# Side chains at the interface of a minibinder and a MafI immunity protein

A helical tyrosine, with a glutamate one turn away on either side, marks the binding site on the target, a MafI family immunity protein from Bacteroidota. A 90-residue minibinder lays two helices across this site. All structures and changes in binding described here come from computation, not experiment.

Target sequence: MKLKSIFGNTLKNEIRDLSENILNDQWKSRIESTEIDSAGIMDCEEIISEFLEQNEFGCAFEHLTYVISETETNLTSEQANRIKQLNKKLNS

Starting binder: MNEEEKKKIIKELREIYKEAWVILREVIREYMALLREGKGGGGEEKEKIRIARMRYYAGIQIFKILQRIIVNEDVTEEDLEELAELFKKL

Modelled complex:
């Protein structure tokens, strides 16, 4: 039995997977320890998830990049490339 | 702009940054509430959502520009023009 139809929007899954990969448990621990109280940072997972559930993929991606920039999160080369590819898909 | 003018402007922008943070929090809250309640709404609710989305993008962009100016301690006339246009959308 294939479950691909349950996840039918590959763009939604790509944004979700990348956001979870970047904003992982180590990231969350670092942010909590720094006590950053900027808008949309501590609750970013809820915000991004809600945008994805409402099919607001542009807003979900925009919020992800906002969080990365605001918290000065270092990306691996693979993560940076995935951000670049998503940016092309969302702005084409 | 000379360096003295830039320093005075950046000092003012630091105060605006504090206010932009409060505004952005409110814009996000309003947008999320509309998205949660608007799934069965008609054309008027879709227009409210479109406006809230525009305000979300404007608020996020304002915050990114202000943060870059403050961190880099550098501002251009183009930055000020862009900020002014974005604030009109709020």
């Amino acid at each position: 039995m294939k479950l691909k139809s349950i996840f039918g929007n590959t763009l939604k899954n790509e944004i979700r997977d990348l956001s979870e990969n970047i904003l992982n448990d180590q990231w969350k621990s670092r942010i909590e320890s720094t006590e950053i109280d900027s808008a949309g940072i501590m609750d970013c997972e809820e915000i991004i998830s809600e945008f994805l559930e409402q099919n607001e993929f542009g807003c979900a991606f925009e919020h992800l990049t906002y969080v990365i920039s605001e918290t000065e999160t270092n990306l691996t080369s693979e993560q940076a490339n995935r951000i670049k590819q998503l940016n092309k898909k969302l702005n084409s | 702009m000379n360096e003295e003018e830039k320093k005075k402007i950046i000092k003012e922008l630091r105060e605006i940054y504090k206010e932009a943070w409060v505004i952005l929090r409110e814009v996000i809250r309003e947008y999320m509430a509309l998205l949660r309640e608007g799934k069965g709404g008609g054309g008027e609710e879709k227009e409210k959502i479109r406006i809230a989305r525009m305000r979300y993008y404007a608020g996020i962009q304002i915050f990114k520009i202000l943060q870059r100016i403050i961190v880099n301690e550098d501002v251009t006339e183009e930055d000020l023009e862009e900020l002014a246009e974005l604030f009109k959308k709020l």

Each step is compared with the parent sequence, the best design so far. Substitutions are carried forward only when they improve on it.

## Step 1

Binder Ile28 rests on target Ile47, while binder Tyr57 touches target Cys59 and Glu62 and hydrogen-bonds to the Cys59 backbone. How does a variant with asparagine in place of Ile28 and valine in place of Tyr57 compare?

Result: It is predicted to fall short of the parent sequence and cannot be placed reliably. Lost nonpolar contact may be responsible, but neither substitution can be singled out.

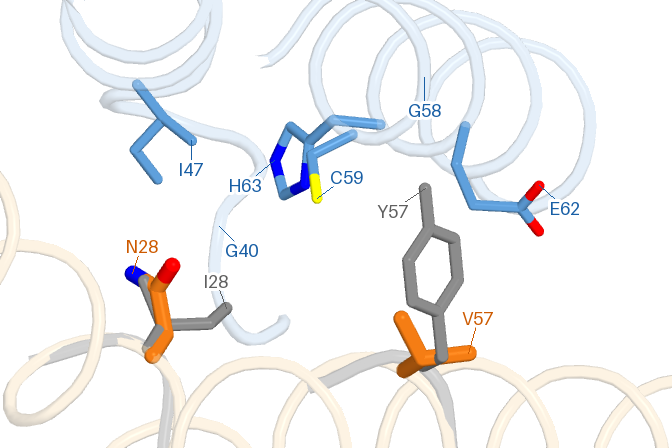
Asparagine in place of Ile28 and valine in place of Tyr57 on the parent's pose, with old side chains gray, new ones orange, and target Gly40, Ile47, Cys59 and Glu62 blue. Throughout, dashed lines are the polar contacts of just the one model drawn; the discussion ignores those that don't recur across predictions.

## Step 2

On the binder's second helix, Lys64 forms a salt bridge with target Glu62, hydrogen-bonds to Thr65 and leans on Tyr66. Does valine in place of Lys64 improve binding?

Result: No, predicted binding weakens, and the pose is uncertain. Valine cannot make either polar contact, which seems to matter in this parent.

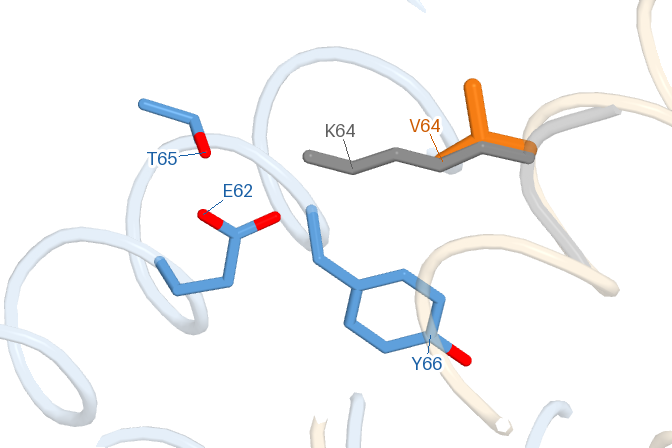
Valine in place of Lys64, overlaid on the parent's pose beside target Glu62, Thr65 and Tyr66.

## Step 3

What is the expected effect of threonine in place of Lys64, the binder's partner for target Glu62 and Thr65?

Result: Binding is expected to diminish, with no dependable pose. Threonine can hydrogen-bond, but it is uncharged and probably too short to reach these partners.

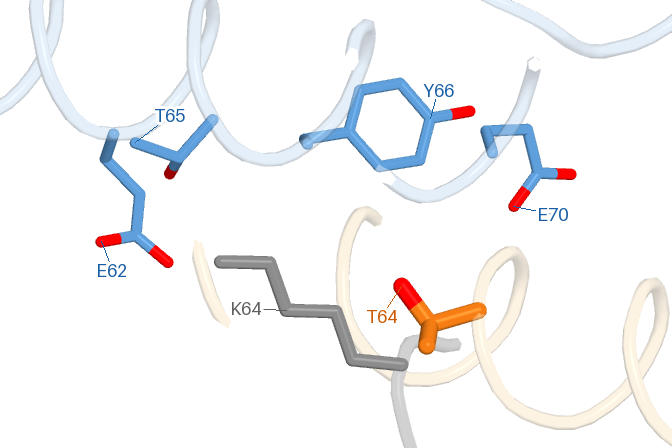
Threonine in place of Lys64, near target Glu62, Thr65, Tyr66 and Glu70.

## Step 4

Tyr31, on the binder's first helix, lies against target Phe51 and Cys59 and hydrogen-bonds to Glu56. How does lysine in place of Tyr31 compare?

Result: Its computed affinity is lower, and its placement is unresolved. Lysine might pair with target Glu56, but likely cannot replace the ring's broad contact surface.

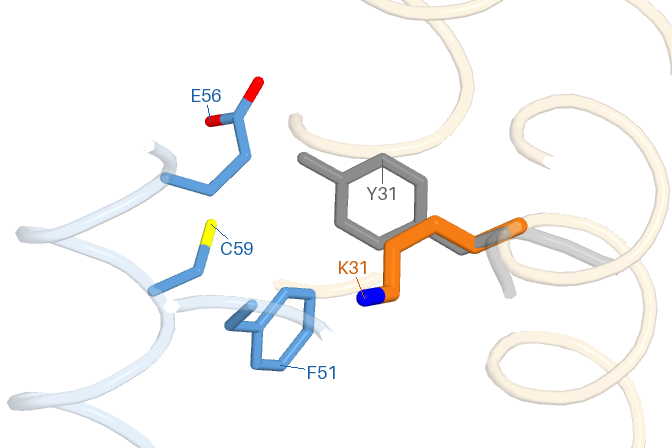
Lysine in place of Tyr31, overlaid on the parent's pose beside target Phe51, Glu56 and Cys59.

## Step 5

Leu24, on the same binder helix, touches target Ala39 and Tyr66. Does lysine in place of Leu24 help?

Result: No, it is predicted to bind worse, and no trustworthy pose emerges. A charge between these largely nonpolar neighbours would probably be costly to shield from water.

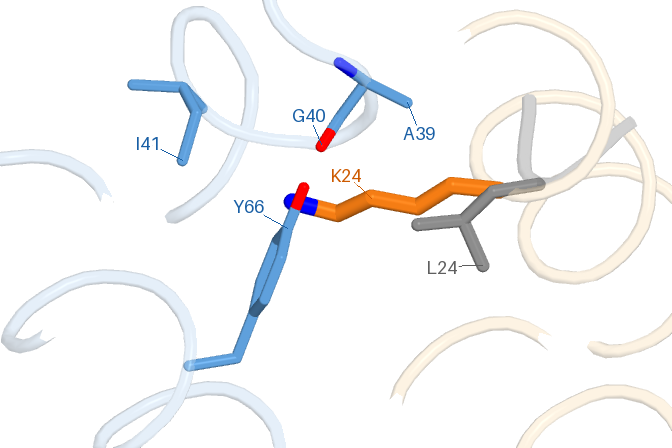
Lysine in place of Leu24, overlaid on the parent's pose beside target Ala39, Gly40, Ile41 and Tyr66.

## Step 6

What should arginine in place of Lys64 do, at the binder's salt bridge to target Glu62?

Result: It is expected to weaken binding, and its contacts are uncertain. Charge alone seems insufficient here; the bulkier, flat tip of arginine may fit poorly.

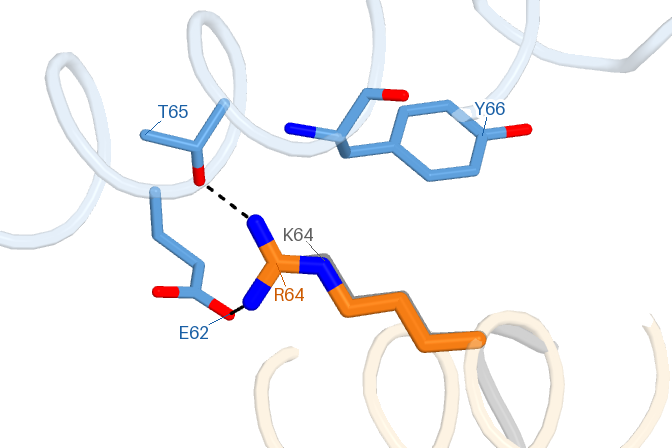
Arginine in place of Lys64, near target Glu62, Thr65 and Tyr66.

## Step 7

Binder Arg53 forms a salt bridge with target Glu56 and, like binder Tyr57, touches target Cys59. How do valine in place of Arg53 and threonine in place of Tyr57 fare together?

Result: The pair trails the parent sequence in predicted affinity and lacks a reliable pose. The missing charge, the smaller side chains or both could be responsible.

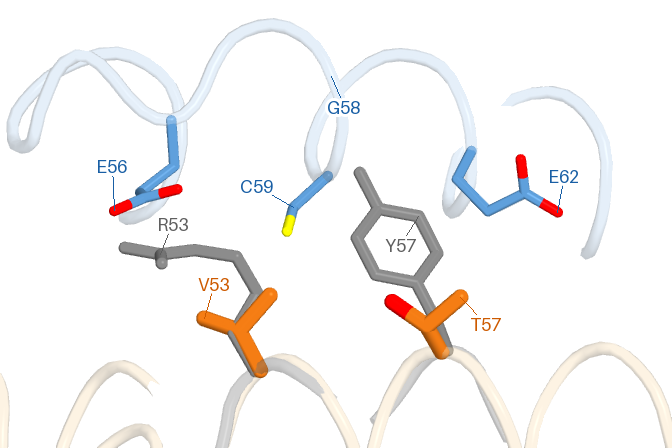
Valine in place of Arg53 and threonine in place of Tyr57, overlaid on the parent's pose beside target Glu56, Cys59 and Glu62.

## Step 8

Met32, on the binder's first helix, sits against target Glu50 and Phe51. Does leucine in place of Met32 strengthen binding?

Result: No, predicted binding stays about the same, so methionine remains. Leucine keeps both contacts and adds target Ile47, suggesting that either nonpolar side chain serves.

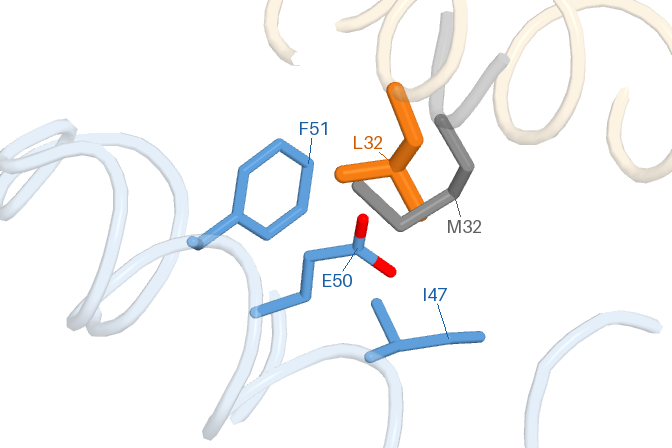
Leucine in place of Met32, near target Ile47, Glu50 and Phe51.

## Step 9

Besides its polar contacts, binder Lys64 lies against target Tyr66. What is expected from leucine in place of Lys64?

Result: Modelled binding diminishes, with no settled pose. In this parent, a nonpolar side chain apparently cannot compensate for losing lysine's amino group.

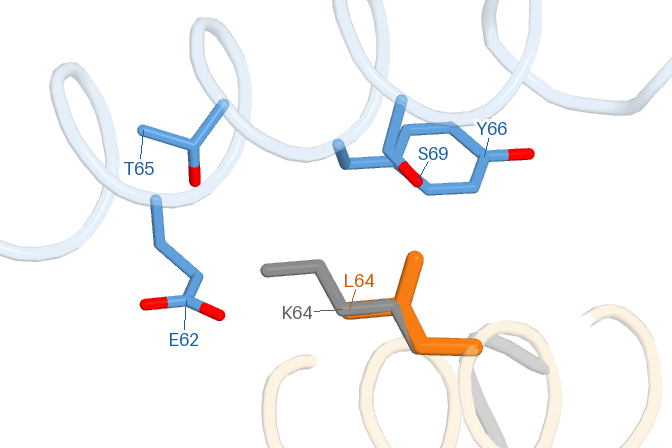
Leucine in place of Lys64, overlaid on the parent's pose beside target Glu62, Thr65, Tyr66 and Ser69.

## Step 10

Binder Leu35 touches target Phe51, Gln54 and Glu56. Binder Tyr56 meets target Phe51, Cys59 and His63, hydrogen-bonding to the last. How do threonine in place of Leu35 and valine in place of Tyr56 compare with the parent sequence?

Result: Together they are predicted to fall short, and their arrangement is unclear. Both shrink the binder's surface around target Phe51, a plausible cause.

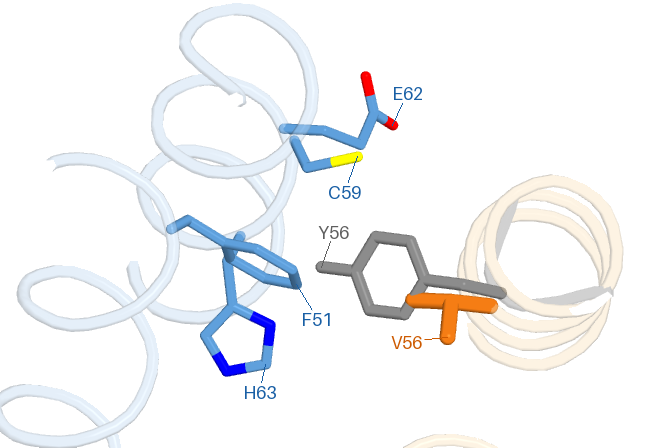
Valine in place of Tyr56, overlaid on the parent's pose beside target Phe51, Cys59, Glu62 and His63.

## Step 11

Phe63, on the binder's second helix, rests on target Tyr66. Does methionine in place of Phe63 improve binding?

Result: Yes, predicted binding goes up, and Met63 joins the parent sequence. It only grazes target Tyr66 and Glu70, while binder Lys39 gains a hydrogen bond to target Gln54. These contacts do not clearly explain the improvement.

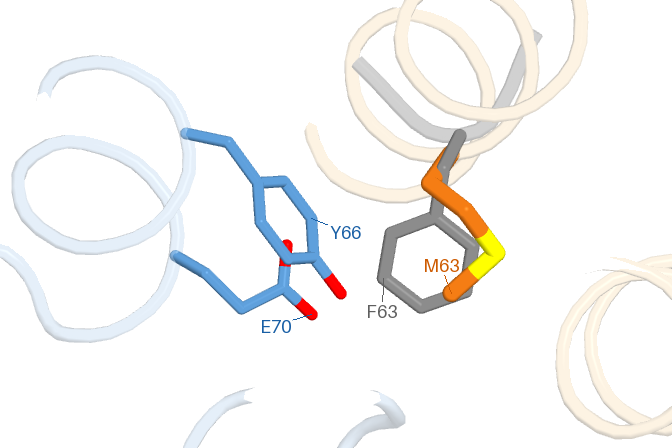
Methionine in place of Phe63, near target Tyr66 and Glu70.

## Step 12

Trp21, on the binder's first helix, covers the target loop of Asp37, Ser38 and Ala39 and hydrogen-bonds to the Asp37 backbone. What is the expected effect of aspartate in place of Trp21?

Result: It is expected to enhance binding greatly and is carried forward. Asp21 touches target Ser38 and hydrogen-bonds to the Ala39 backbone, while binder Lys39 loses its bond to target Gln54. A small hydrogen-bond acceptor may suit this loop's backbone better than a bulky ring.

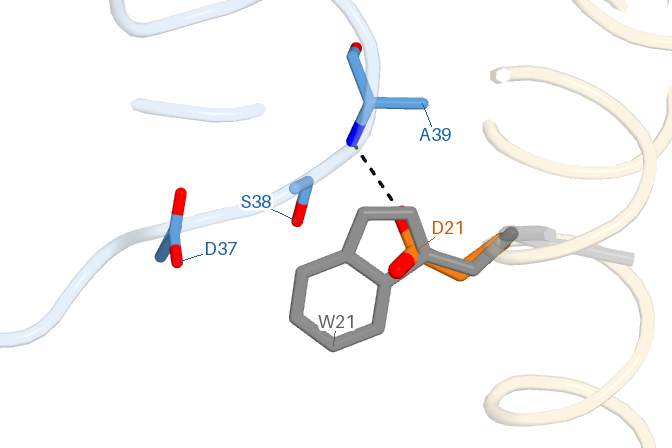
Aspartate in place of Trp21, near target Asp37, Ser38 and Ala39.

## Step 13

Gln67, on the binder's second helix, contacts target Glu70. How does asparagine in place of Gln67 compare?

Result: It closely matches the parent sequence in predicted affinity, so glutamine stays. The shorter amide still touches target Glu70 and hydrogen-bonds to the Ser69 backbone, so either length seems workable.

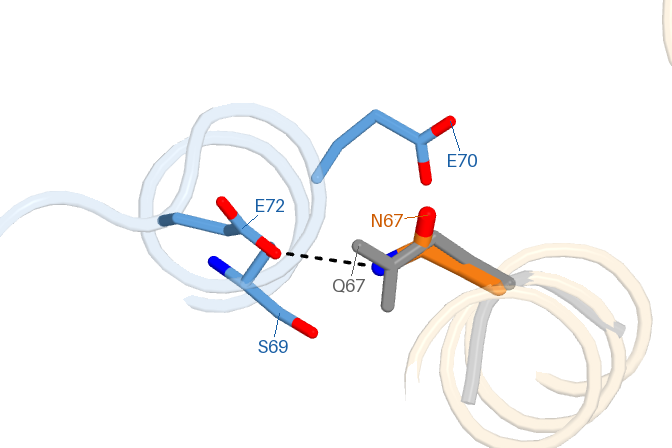
Asparagine in place of Gln67, near target Ser69, Glu70 and Glu72.

## Step 14

Binder Tyr17 now hydrogen-bonds to target Ser38 and Glu70, and binder Tyr57 to the backbone of target Gly58 and Cys59. Do lysine in place of Tyr17 and leucine in place of Tyr57 help?

Result: Yes, computed binding rises, and both are kept. Lys17 forms a salt bridge with target Glu70, and Leu57 retains contact with target Cys59 and Glu62 without the backbone bonds. The new charge pair may drive the gain, though neither substitution is tested alone.

Elsewhere, binder Ile28 reaches target Ala39, and binder Lys64 bonds to the target's Glu62 backbone. Binder Tyr31 and Tyr56 lose hydrogen bonds to target Glu56 and the His63 backbone, respectively.

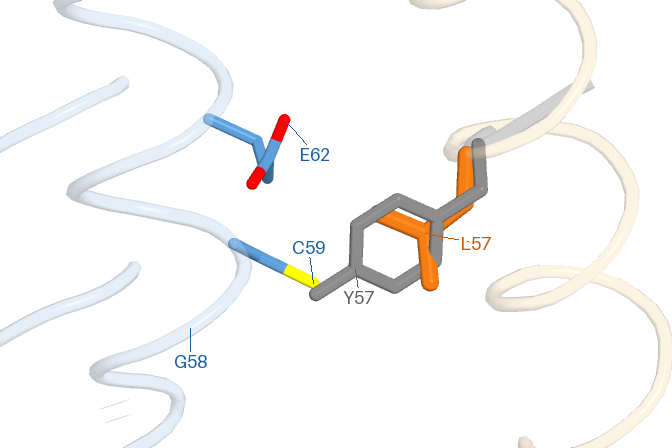
Leucine in place of Tyr57, near target Gly58, Cys59 and Glu62.

## Step 15

Binder Leu24 and Arg25 both touch target Ala39, and the arginine hydrogen-bonds to the target's Asp37 backbone. What is expected from tyrosine in place of Leu24 with leucine in place of Arg25?

Result: Binding is expected to decline. Tyr24 meets target Tyr66 instead, and Leu25 keeps target Ala39 without the backbone bond. Binder Ile28 also leaves target Ile47, and binder Lys64 loses its bond to the target's Glu62 backbone, hinting at a wider shift in fit.

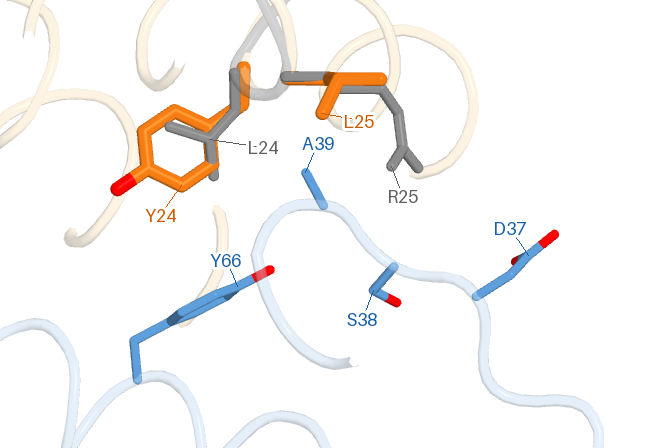
Tyrosine in place of Leu24 and leucine in place of Arg25, near target Asp37, Ser38, Ala39 and Tyr66.

## Step 16

Binder Leu57 lies against target Cys59 and Glu62. How does valine in place of Leu57 compare?

Result: Predicted affinity is about level, so leucine remains. Valine only brushes target Cys59, but a new hydrogen bond from binder Gln61 to target Glu62 may compensate.

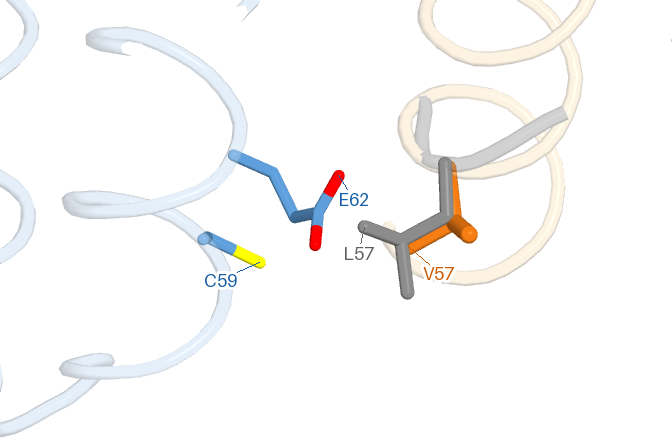
Valine in place of Leu57, near target Cys59 and Glu62.

## Step 17

Binder Tyr56 hydrogen-bonds to target His63, and binder Lys64 engages target Glu62, Thr65 and Tyr66. Do phenylalanine in place of Tyr56 and leucine in place of Lys64 improve binding?

Result: No, modelled binding is about the same, and neither is kept. Phe56 preserves the ring contacts with target Phe51, Cys59 and His63, while Leu64 touches only target Tyr66. Binder Leu24 regains target Tyr66, and binder Gln67 trades a bond to the target's Glu70 backbone for contact with Ser69. The contrast with step 9 may reflect the changed parent or the accompanying phenylalanine.

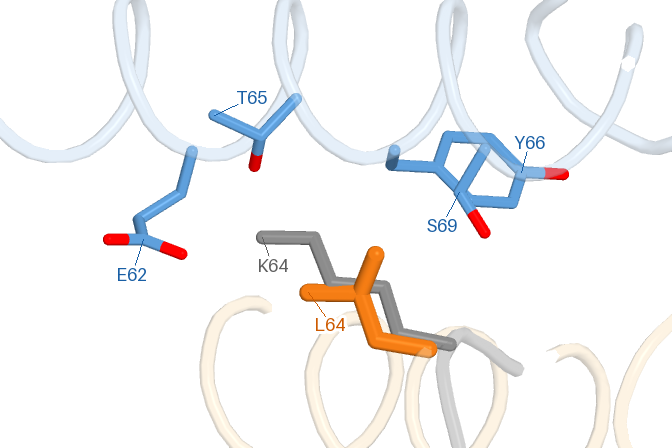
Leucine in place of Lys64, near target Glu62, Thr65, Tyr66 and Ser69.

## What this target wants from a binder

The best design comes from step 14. It carries Lys17, Asp21, Leu57 and Met63 and is predicted to bind far better than the start, with a confidently modelled interface.

Final binder: MNEEEKKKIIKELREIKKEADVILREVIREYMALLREGKGGGGEEKEKIRIARMRYLAGIQIMKILQRIIVNEDVTEEDLEELAELFKKL

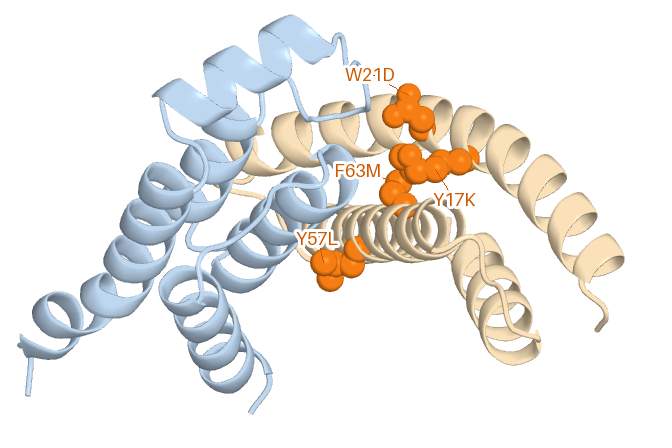
The final complex, with the target pale blue, the binder pale orange and side chains that differ from the start as orange spheres.

The predictions favor a nonpolar centre. Binder Tyr31, Met32, Leu35 and Tyr56 surround target Phe51, binder Leu24 and Ile28 cover target Ala39, and binder Ile60 and Met63 meet target Tyr66. Around it, they favor Asp21 against the target's loop backbone and positive charges opposite its glutamates: binder Lys17, Arg36, Arg53 and Lys64 pair with target Glu70, Glu50, Glu56 and Glu62, respectively.

Binder positions 32, 57 and 67 tolerate similar side chains. The predictions disfavor tryptophan at 21, lysine at 24 or 31 and, on paired evidence only, shrinking the residues around target Phe51. Lysine is the safest choice at binder position 64, although leucine is tolerated alongside Phe56 in the improved parent.